Target, a BON domain-containing protein from Desulfocurvibacter africanus: MNDEVKKLAAIIEHMTSMARKHAASHCELGWWVVLCGGALEPDDFDQRERMRERLVELVRELGIPLQEHVWVWDELNQAQLVVGRFPSYEQAMDKAELLSERIKNVCDGVAVRVMQELEEGRG

Starting nanobody (VHH), numbered sequentially along the chain: EVQLVESGGGLVQAGESLRLSCAASGSTSGIAMMGWYRQPPGKQREGVAAIYTFGSTYYAESVKGRFAISKANAKNTVYLQMNSLRPEDTAVYYCKVLRSYYFYWGQGTQVTVSS

A model of the two together, with the target as the first chain:
Amino acid sequence: MNDEVKKLAAIIEHMTSMARKHAASHCELGWWVVLCGGALEPDDFDQRERMRERLVELVRELGIPLQEHVWVWDELNQAQLVVGRFPSYEQAMDKAELLSERIKNVCDGVAVRVMQELEEGRG
Amino acid sequence: EVQLVESGGGLVQAGESLRLSCAASGSTSGIAMMGWYRQPPGKQREGVAAIYTFGSTYYAESVKGRFAISKANAKNTVYLQMNSLRPEDTAVYYCKVLRSYYFYWGQGTQVTVSS
């Protein structure tokens, strides 16, 4: 957690600074651009990891300069990799549209979506 | 470049516990996933447990409830606590790490469970 949080910690510190600017005790979360890949078999560890590896390879092929790879919790049994983080929904949507166009020419079955950043668990 | 060193393997009797450790060194910033795999004698390597960025975990069905994966981020170390060991858990256990776009493997540590 701490090493992967090294970049996430910088993001969290940025979120803390944004909360001060809003003059509130609550931190406002950013927006994620997420690549949604293949289905994950619920009971097949190795298949699940192969699908995640395919998304990592796609990110590399697309040349996305992402220093950390954050996985969205896969309750839907779908590989979901965060590939961008932005302070506003509009910025995230603009990026998502550009990525969608690039992916159309490379791969079927991979979608791009925007979601609000998940807060790291406190529990 | 990441270097991985596993430790904690050995010979134990069925029902006993072992704790495996995997220390990552070198360029360790940005580790997104750490996991354990095993290769039983005469079989293909299979996944055992993984831990991800927000601390979520996933386990192979054969080890759920008996094994627990955890990490100490300050030490860049992942652990596998193996309880209620069975002879079929006998294998070489490997650490695997995802950093940036690449996966790294340790050299493996032998676990032998006698009946």

All structures and effects on binding reported here were computed, not measured.

## Variant 1

The binder substitutions p.Thr53Tyr and p.Phe54Ser were assessed together, and the verdict was a large predicted loss. In the starting design, which remained the baseline, both CDR2 residues lay against target Val70, and Phe54 also met target Trp32 and Glu120. The variant could not be placed reliably on the target. Added bulk at 53 or lost aromatic packing at 54 may have been responsible.

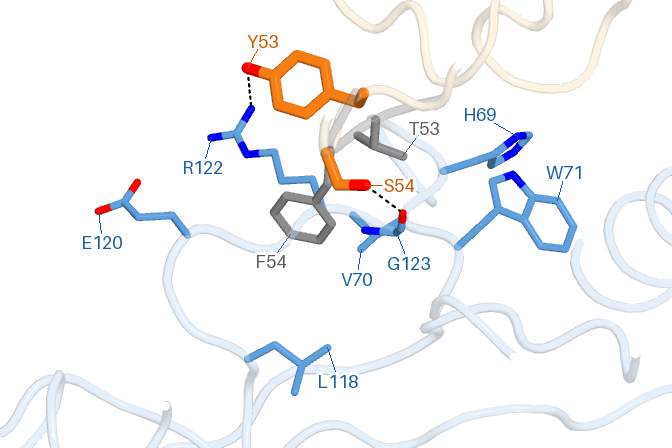
The p.Thr53Tyr and p.Phe54Ser sites near target Val70 and Glu120, with old side chains gray, new ones orange and target residues blue. Here and below, any dashes link polar atoms that lie close in one sampled model; the description keeps to bonds found in a majority of the models.

## Variant 2

The next substitution, p.Tyr52Ile, severely hurt predicted binding. In CDR2, Tyr52 had hydrogen-bonded to target Glu49 and packed against target Arg52 and Trp71. Isoleucine has neither the hydroxyl nor the ring, which may explain why no dependable complex emerged.

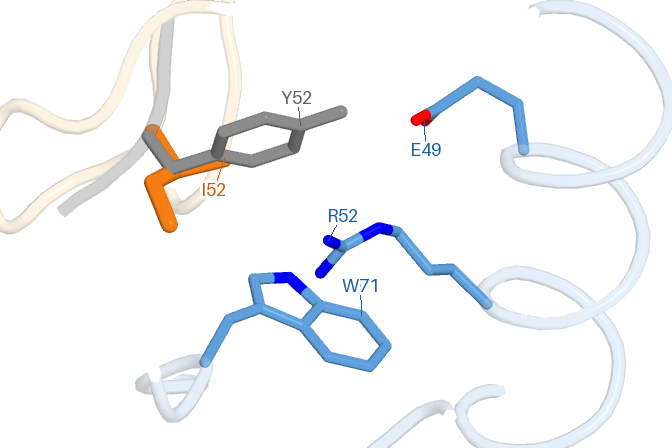
The p.Tyr52Ile variant overlaid on the earlier pose, with target Glu49, Arg52 and Trp71.

## Variant 3

Together, p.Tyr58Leu and p.Tyr101Thr yielded a binder predicted to be about equivalent to the baseline, and neither was kept. In CDR2, Leu58 preserved packing with target Phe45 and Arg48 but lost a hydrogen bond to the Pro42 backbone. In CDR3, Thr101 still touched target Val56, and its backbone bonded to target Arg60, whereas tyrosine had bonded to the Ile64 backbone. Elsewhere, binder Lys64 gained a salt bridge to target Asp43, while binder Ser56 left target Trp73. These changes may have cancelled out.

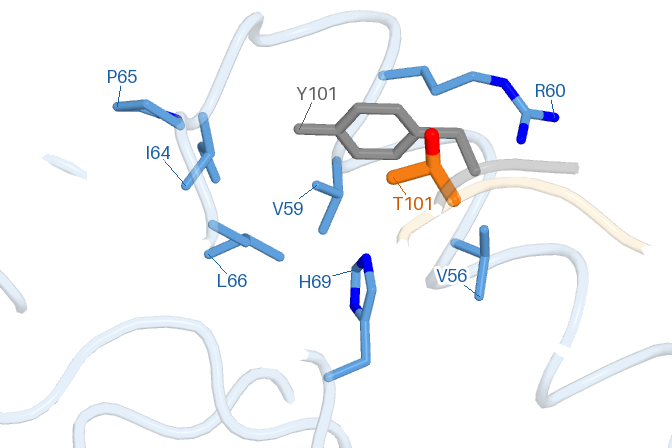
The p.Tyr101Thr site with target Val56, Arg60 and Ile64.

## Variant 4

Applied to this binder, p.Ala32Ser and p.Gly55Glu were predicted to be beneficial, and both entered the baseline. In CDR1, Ser32 kept alanine's packing against target His69 and added a hydrogen bond to target Trp71. In CDR2, Glu55 only grazed target Arg122, where glycine had made no steady contact. Binder Tyr52 and Thr53 gained hydrogen bonds to target Arg52 and the Trp71 backbone, respectively, although binder Ser100 lost its bond to target His69. The contacts pointed toward the small serine hydroxyl, but neither substitution was tested alone.

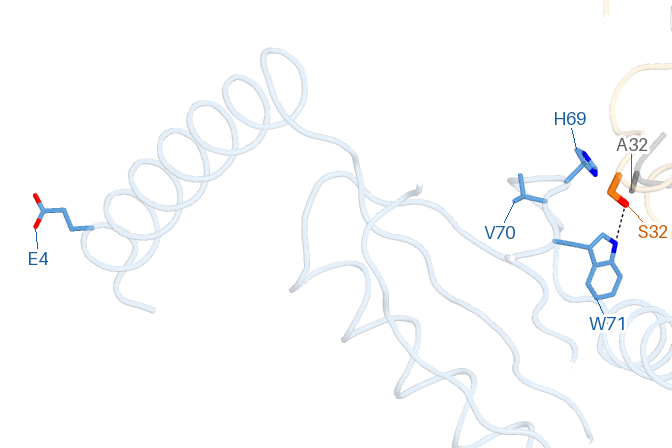
The p.Ala32Ser site with target His69 and Trp71.

## Variant 5

For p.Ser32Asp with p.Phe54Leu, the verdict was a predicted loss. Asp32 hydrogen-bonded to target His69 instead of Trp71 and brought its negative charge close to target Glu68. Leu54 retained contact with target Leu118 and Glu120 but not Trp32 or Val70. Charge repulsion and reduced packing were both plausible causes.

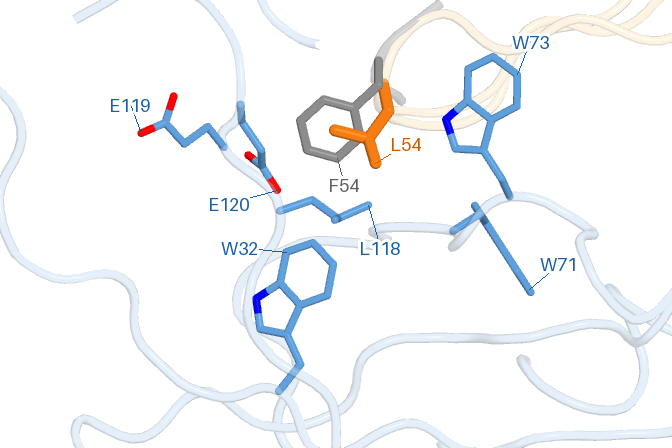
The p.Phe54Leu site, with the old binder overlaid on the new pose, near target Trp32, Leu118 and Glu120.

## Variant 6

The single substitution p.Ser32Trp greatly hurt modelled binding, leaving no reliable binding geometry. The bulky indole probably could not fit where serine had met target His69 and Trp71.

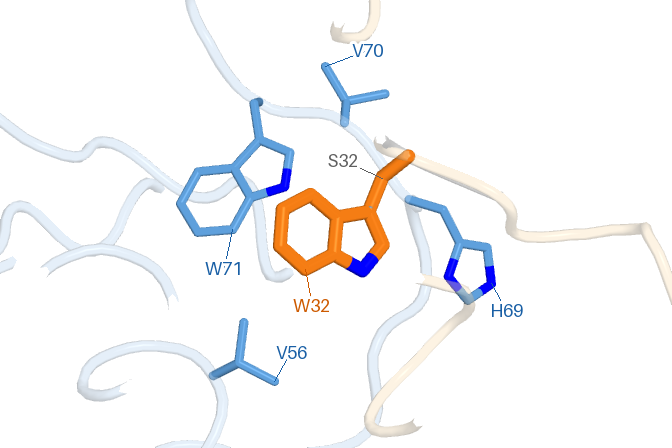
The p.Ser32Trp variant overlaid on the earlier pose, with target His69 and Trp71.

## Variant 7

Combining p.Ala50Phe and p.Phe54Tyr yielded a binder predicted to be much looser, with an uncertain position on the target. In the baseline's CDR2, Ala50 had rested against target Phe45, and Phe54 against target Trp32, Val70, Leu118 and Glu120. A ring replacing alanine's methyl group may have crowded Phe45, although the two effects were not separated.

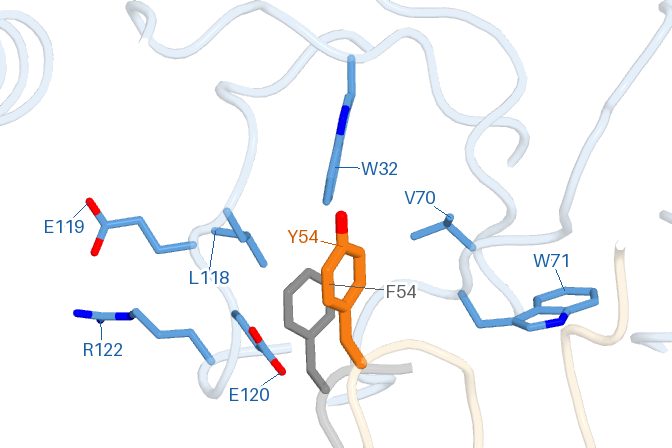
The p.Phe54Tyr site with target Trp32, Val70 and Leu118.

## Variant 8

Applied together, p.Gly30Glu and p.Glu55Ser were predicted to be neutral, and the baseline stood. In CDR1, Glu30 packed against target His69, which glycine had only brushed. Ser55 gave up the marginal contact with target Arg122, and binder Tyr52 lost its hydrogen bond to target Arg52. These changes appeared either minor or mutually offsetting.

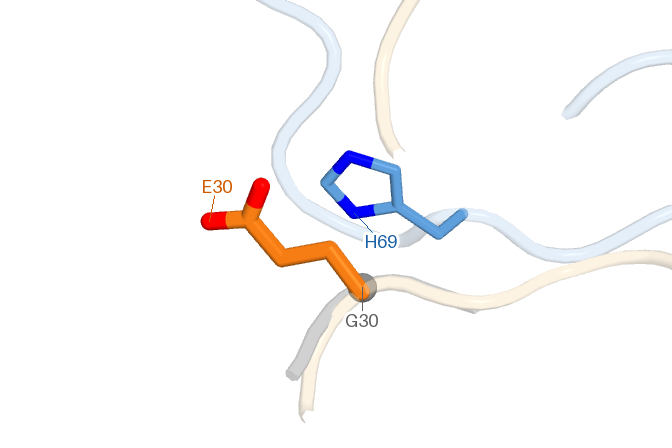
The p.Gly30Glu site with target His69.

## Variant 9

The pair p.Phe54Tyr and p.Glu55Arg received a neutral predicted verdict and was not retained. Tyr54 kept all of phenylalanine's packing partners and added target Glu119, suggesting that either ring suited this site. Arg55 merely skimmed target Gly121, consistent with a peripheral position that tolerated charge reversal. The bond from binder Tyr52 to target Arg52 was again lost.

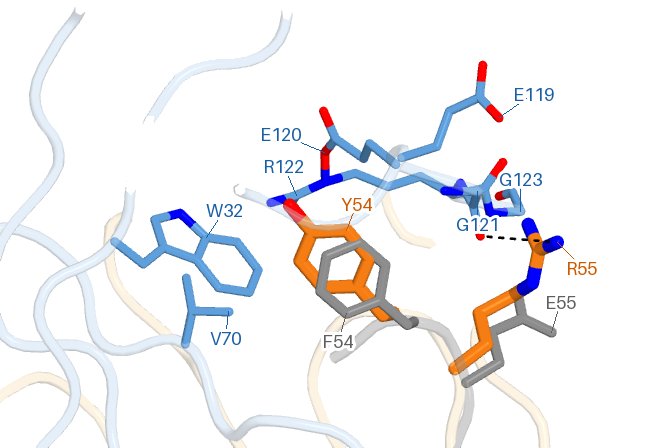
The p.Phe54Tyr and p.Glu55Arg sites with target Trp32, Glu119 and Gly121.

## Variant 10

On its own, p.Tyr52Phe sharply hurt predicted binding, and no trustworthy complex was obtained. The substitution removed only the hydroxyl from a residue that had hydrogen-bonded to target Glu49 and Arg52. Because the Arg52 bond had disappeared in neutral variants, the Glu49 bond was probably the more important.

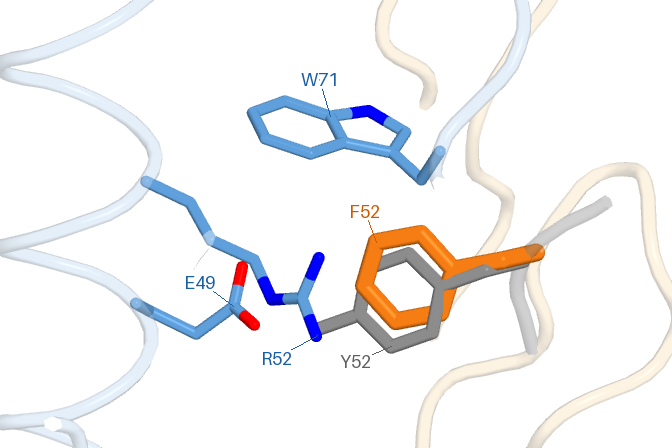
The p.Tyr52Phe variant overlaid on the earlier pose, with target Glu49, Arg52 and Trp71.

## Variant 11

Introducing p.Tyr52Leu and p.Tyr101Gly yielded a far looser predicted binder with no well-defined placement. Leucine could not reproduce the hydrogen bonds of Tyr52, while glycine removed a side chain that had packed against target Val59, Arg60 and Leu66. Either loss could have contributed.

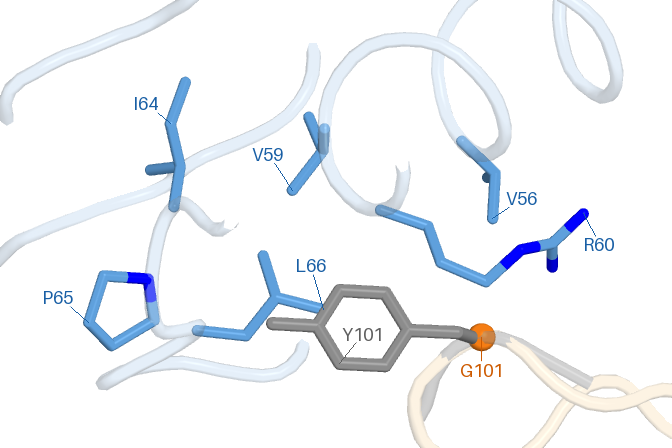
The p.Tyr101Gly site overlaid on the earlier pose, with target Val59, Arg60 and Leu66.

## Variant 12

Applied to the baseline, p.Met33Gln and p.Tyr52Phe were predicted to be detrimental. Phe52 still packed against target Arg52 and Trp71 but made no hydrogen bonds. In CDR1, Gln33 bonded to target Glu49 and Trp71, whereas methionine had scarcely reached Glu49. Binder Tyr37 and Lys96 also engaged that glutamate. The loss was milder than with p.Tyr52Phe alone, suggesting that glutamine partly compensated by restoring polar partners to the carboxylate.

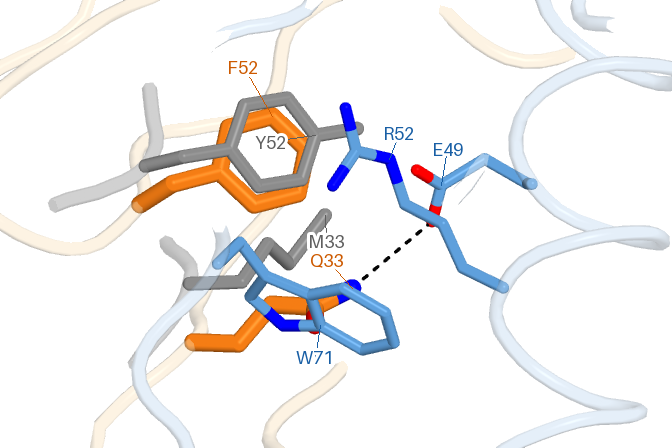
The p.Met33Gln and p.Tyr52Phe sites with target Glu49, Arg52 and Trp71.

## Variant 13

When p.Ile31Val and p.Tyr52Asn were assessed, the verdict was a large predicted loss, without a reliable model of the complex. In CDR1, Ile31 had made only glancing contact with target His69, so position 52 was the likelier cause. Asparagine is polar but was probably too short to replace tyrosine at target Glu49 and Trp71.

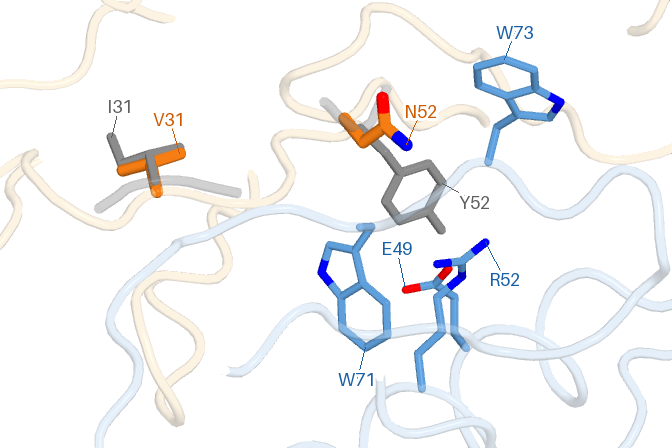
The p.Ile31Val and p.Tyr52Asn variant overlaid on the earlier pose, with target Glu49 and Trp71.

## Variant 14

Back in CDR1, p.Ser32Gln badly hurt predicted binding. Gln32 hydrogen-bonded to the side chain and backbone of target His69 but lacked serine's bond to target Trp71. Binder Tyr58 also lost contact with target Pro42 and Asp44. Taken with the aspartate and tryptophan variants, this suggested that position 32 needed a small side chain.

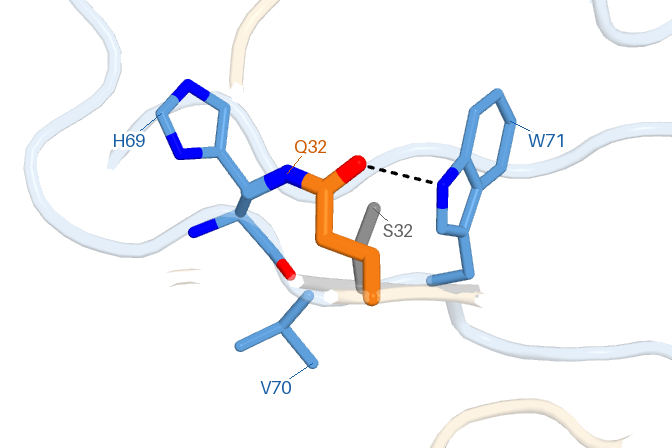
The p.Ser32Gln site with target His69, Val70 and Trp71.

## Variant 15

The substitution p.Tyr101Thr, applied alone, yielded a tighter predicted binder, which became the baseline. Thr101 kept the packing with target Val59, Arg60 and Leu66 and the backbone bond to Arg60. It lost the bond to the target Ile64 backbone but added contact with target Val56, so its compact, branched shape may have fitted this largely nonpolar patch better. In variant 3, the accompanying p.Tyr58Leu or the earlier baseline may have masked this benefit.

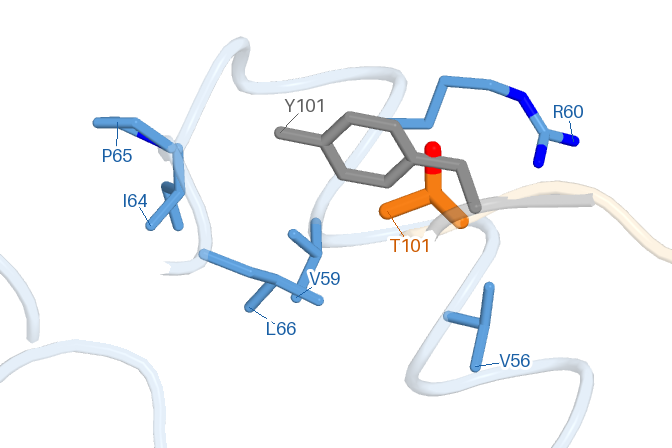
The p.Tyr101Thr site with target Val56, Val59, Arg60 and Leu66.

## Variant 16

Applied jointly, p.Phe54Tyr and p.Tyr102Pro were predicted to be strongly detrimental, and the binder could not be positioned with confidence. Tyr54 had been tolerated in variant 9, so proline was the likelier cause. It removed a ring that had lain against target Arg60 and may have distorted the CDR3 backbone.

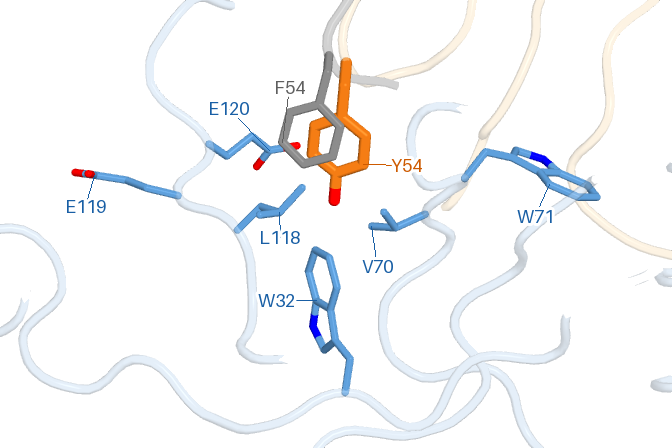
The p.Phe54Tyr site overlaid on the earlier pose, with target Trp32, Val70 and Leu118.

## Variant 17

For p.Tyr58Asp, the verdict was a predicted gain, and the substitution was kept. Asp58 gave up tyrosine's contacts with target Pro42, stayed against target Phe45 and formed salt bridges with target Arg48 and Arg52. Pairing with these helical arginines apparently outweighed the nearby negative charge of target Glu49. Binder Tyr37 traded packing against target Phe45 for a hydrogen bond to Glu49, while binder Tyr52 gained contact with target Trp73 and lost its bond to Arg52.

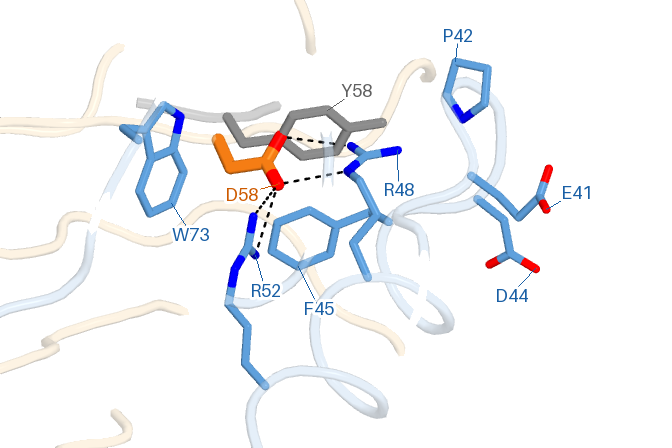
The p.Tyr58Asp site with target Pro42, Phe45, Arg48 and Arg52.

## Final design and target preferences

The best design carried p.Ala32Ser, p.Gly55Glu, p.Tyr58Asp and p.Tyr101Thr. It was predicted to bind far better than the starting nanobody, through a confidently modelled interface.

Final sequence: EVQLVESGGGLVQAGESLRLSCAASGSTSGISMMGWYRQPPGKQREGVAAIYTFESTDYAESVKGRFAISKANAKNTVYLQMNSLRPEDTAVYYCKVLRSTYFYWGQGTQVTVSS

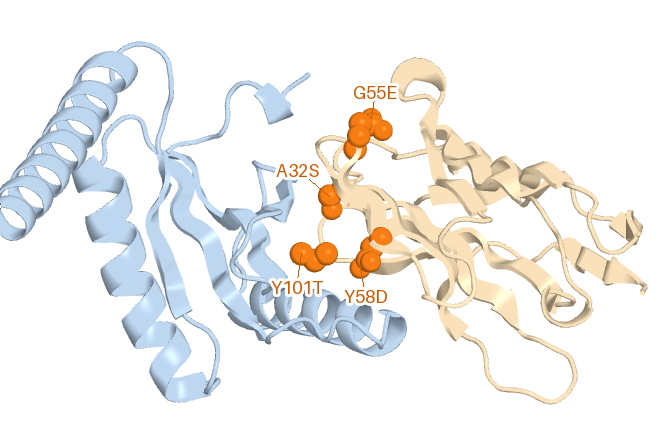
The final complex, with the target pale blue, the binder pale orange and side chains differing from the start as orange spheres.

The predictions favored tyrosine at binder position 52, with its hydroxyl at target Glu49 and its ring against Arg52 and Trp71. They also favored serine at 32 beside target His69 and Trp71, aspartate at 58 facing target Arg48 and Arg52, and threonine at 101 against target Val56, Val59 and Leu66. Less directly, paired substitutions supported a small residue at binder position 50 and an aromatic one at 54, while 30 and 55 appeared permissive. The predictions argued against replacing binder Tyr52, enlarging position 32 beyond serine and, more tentatively, placing proline at 102.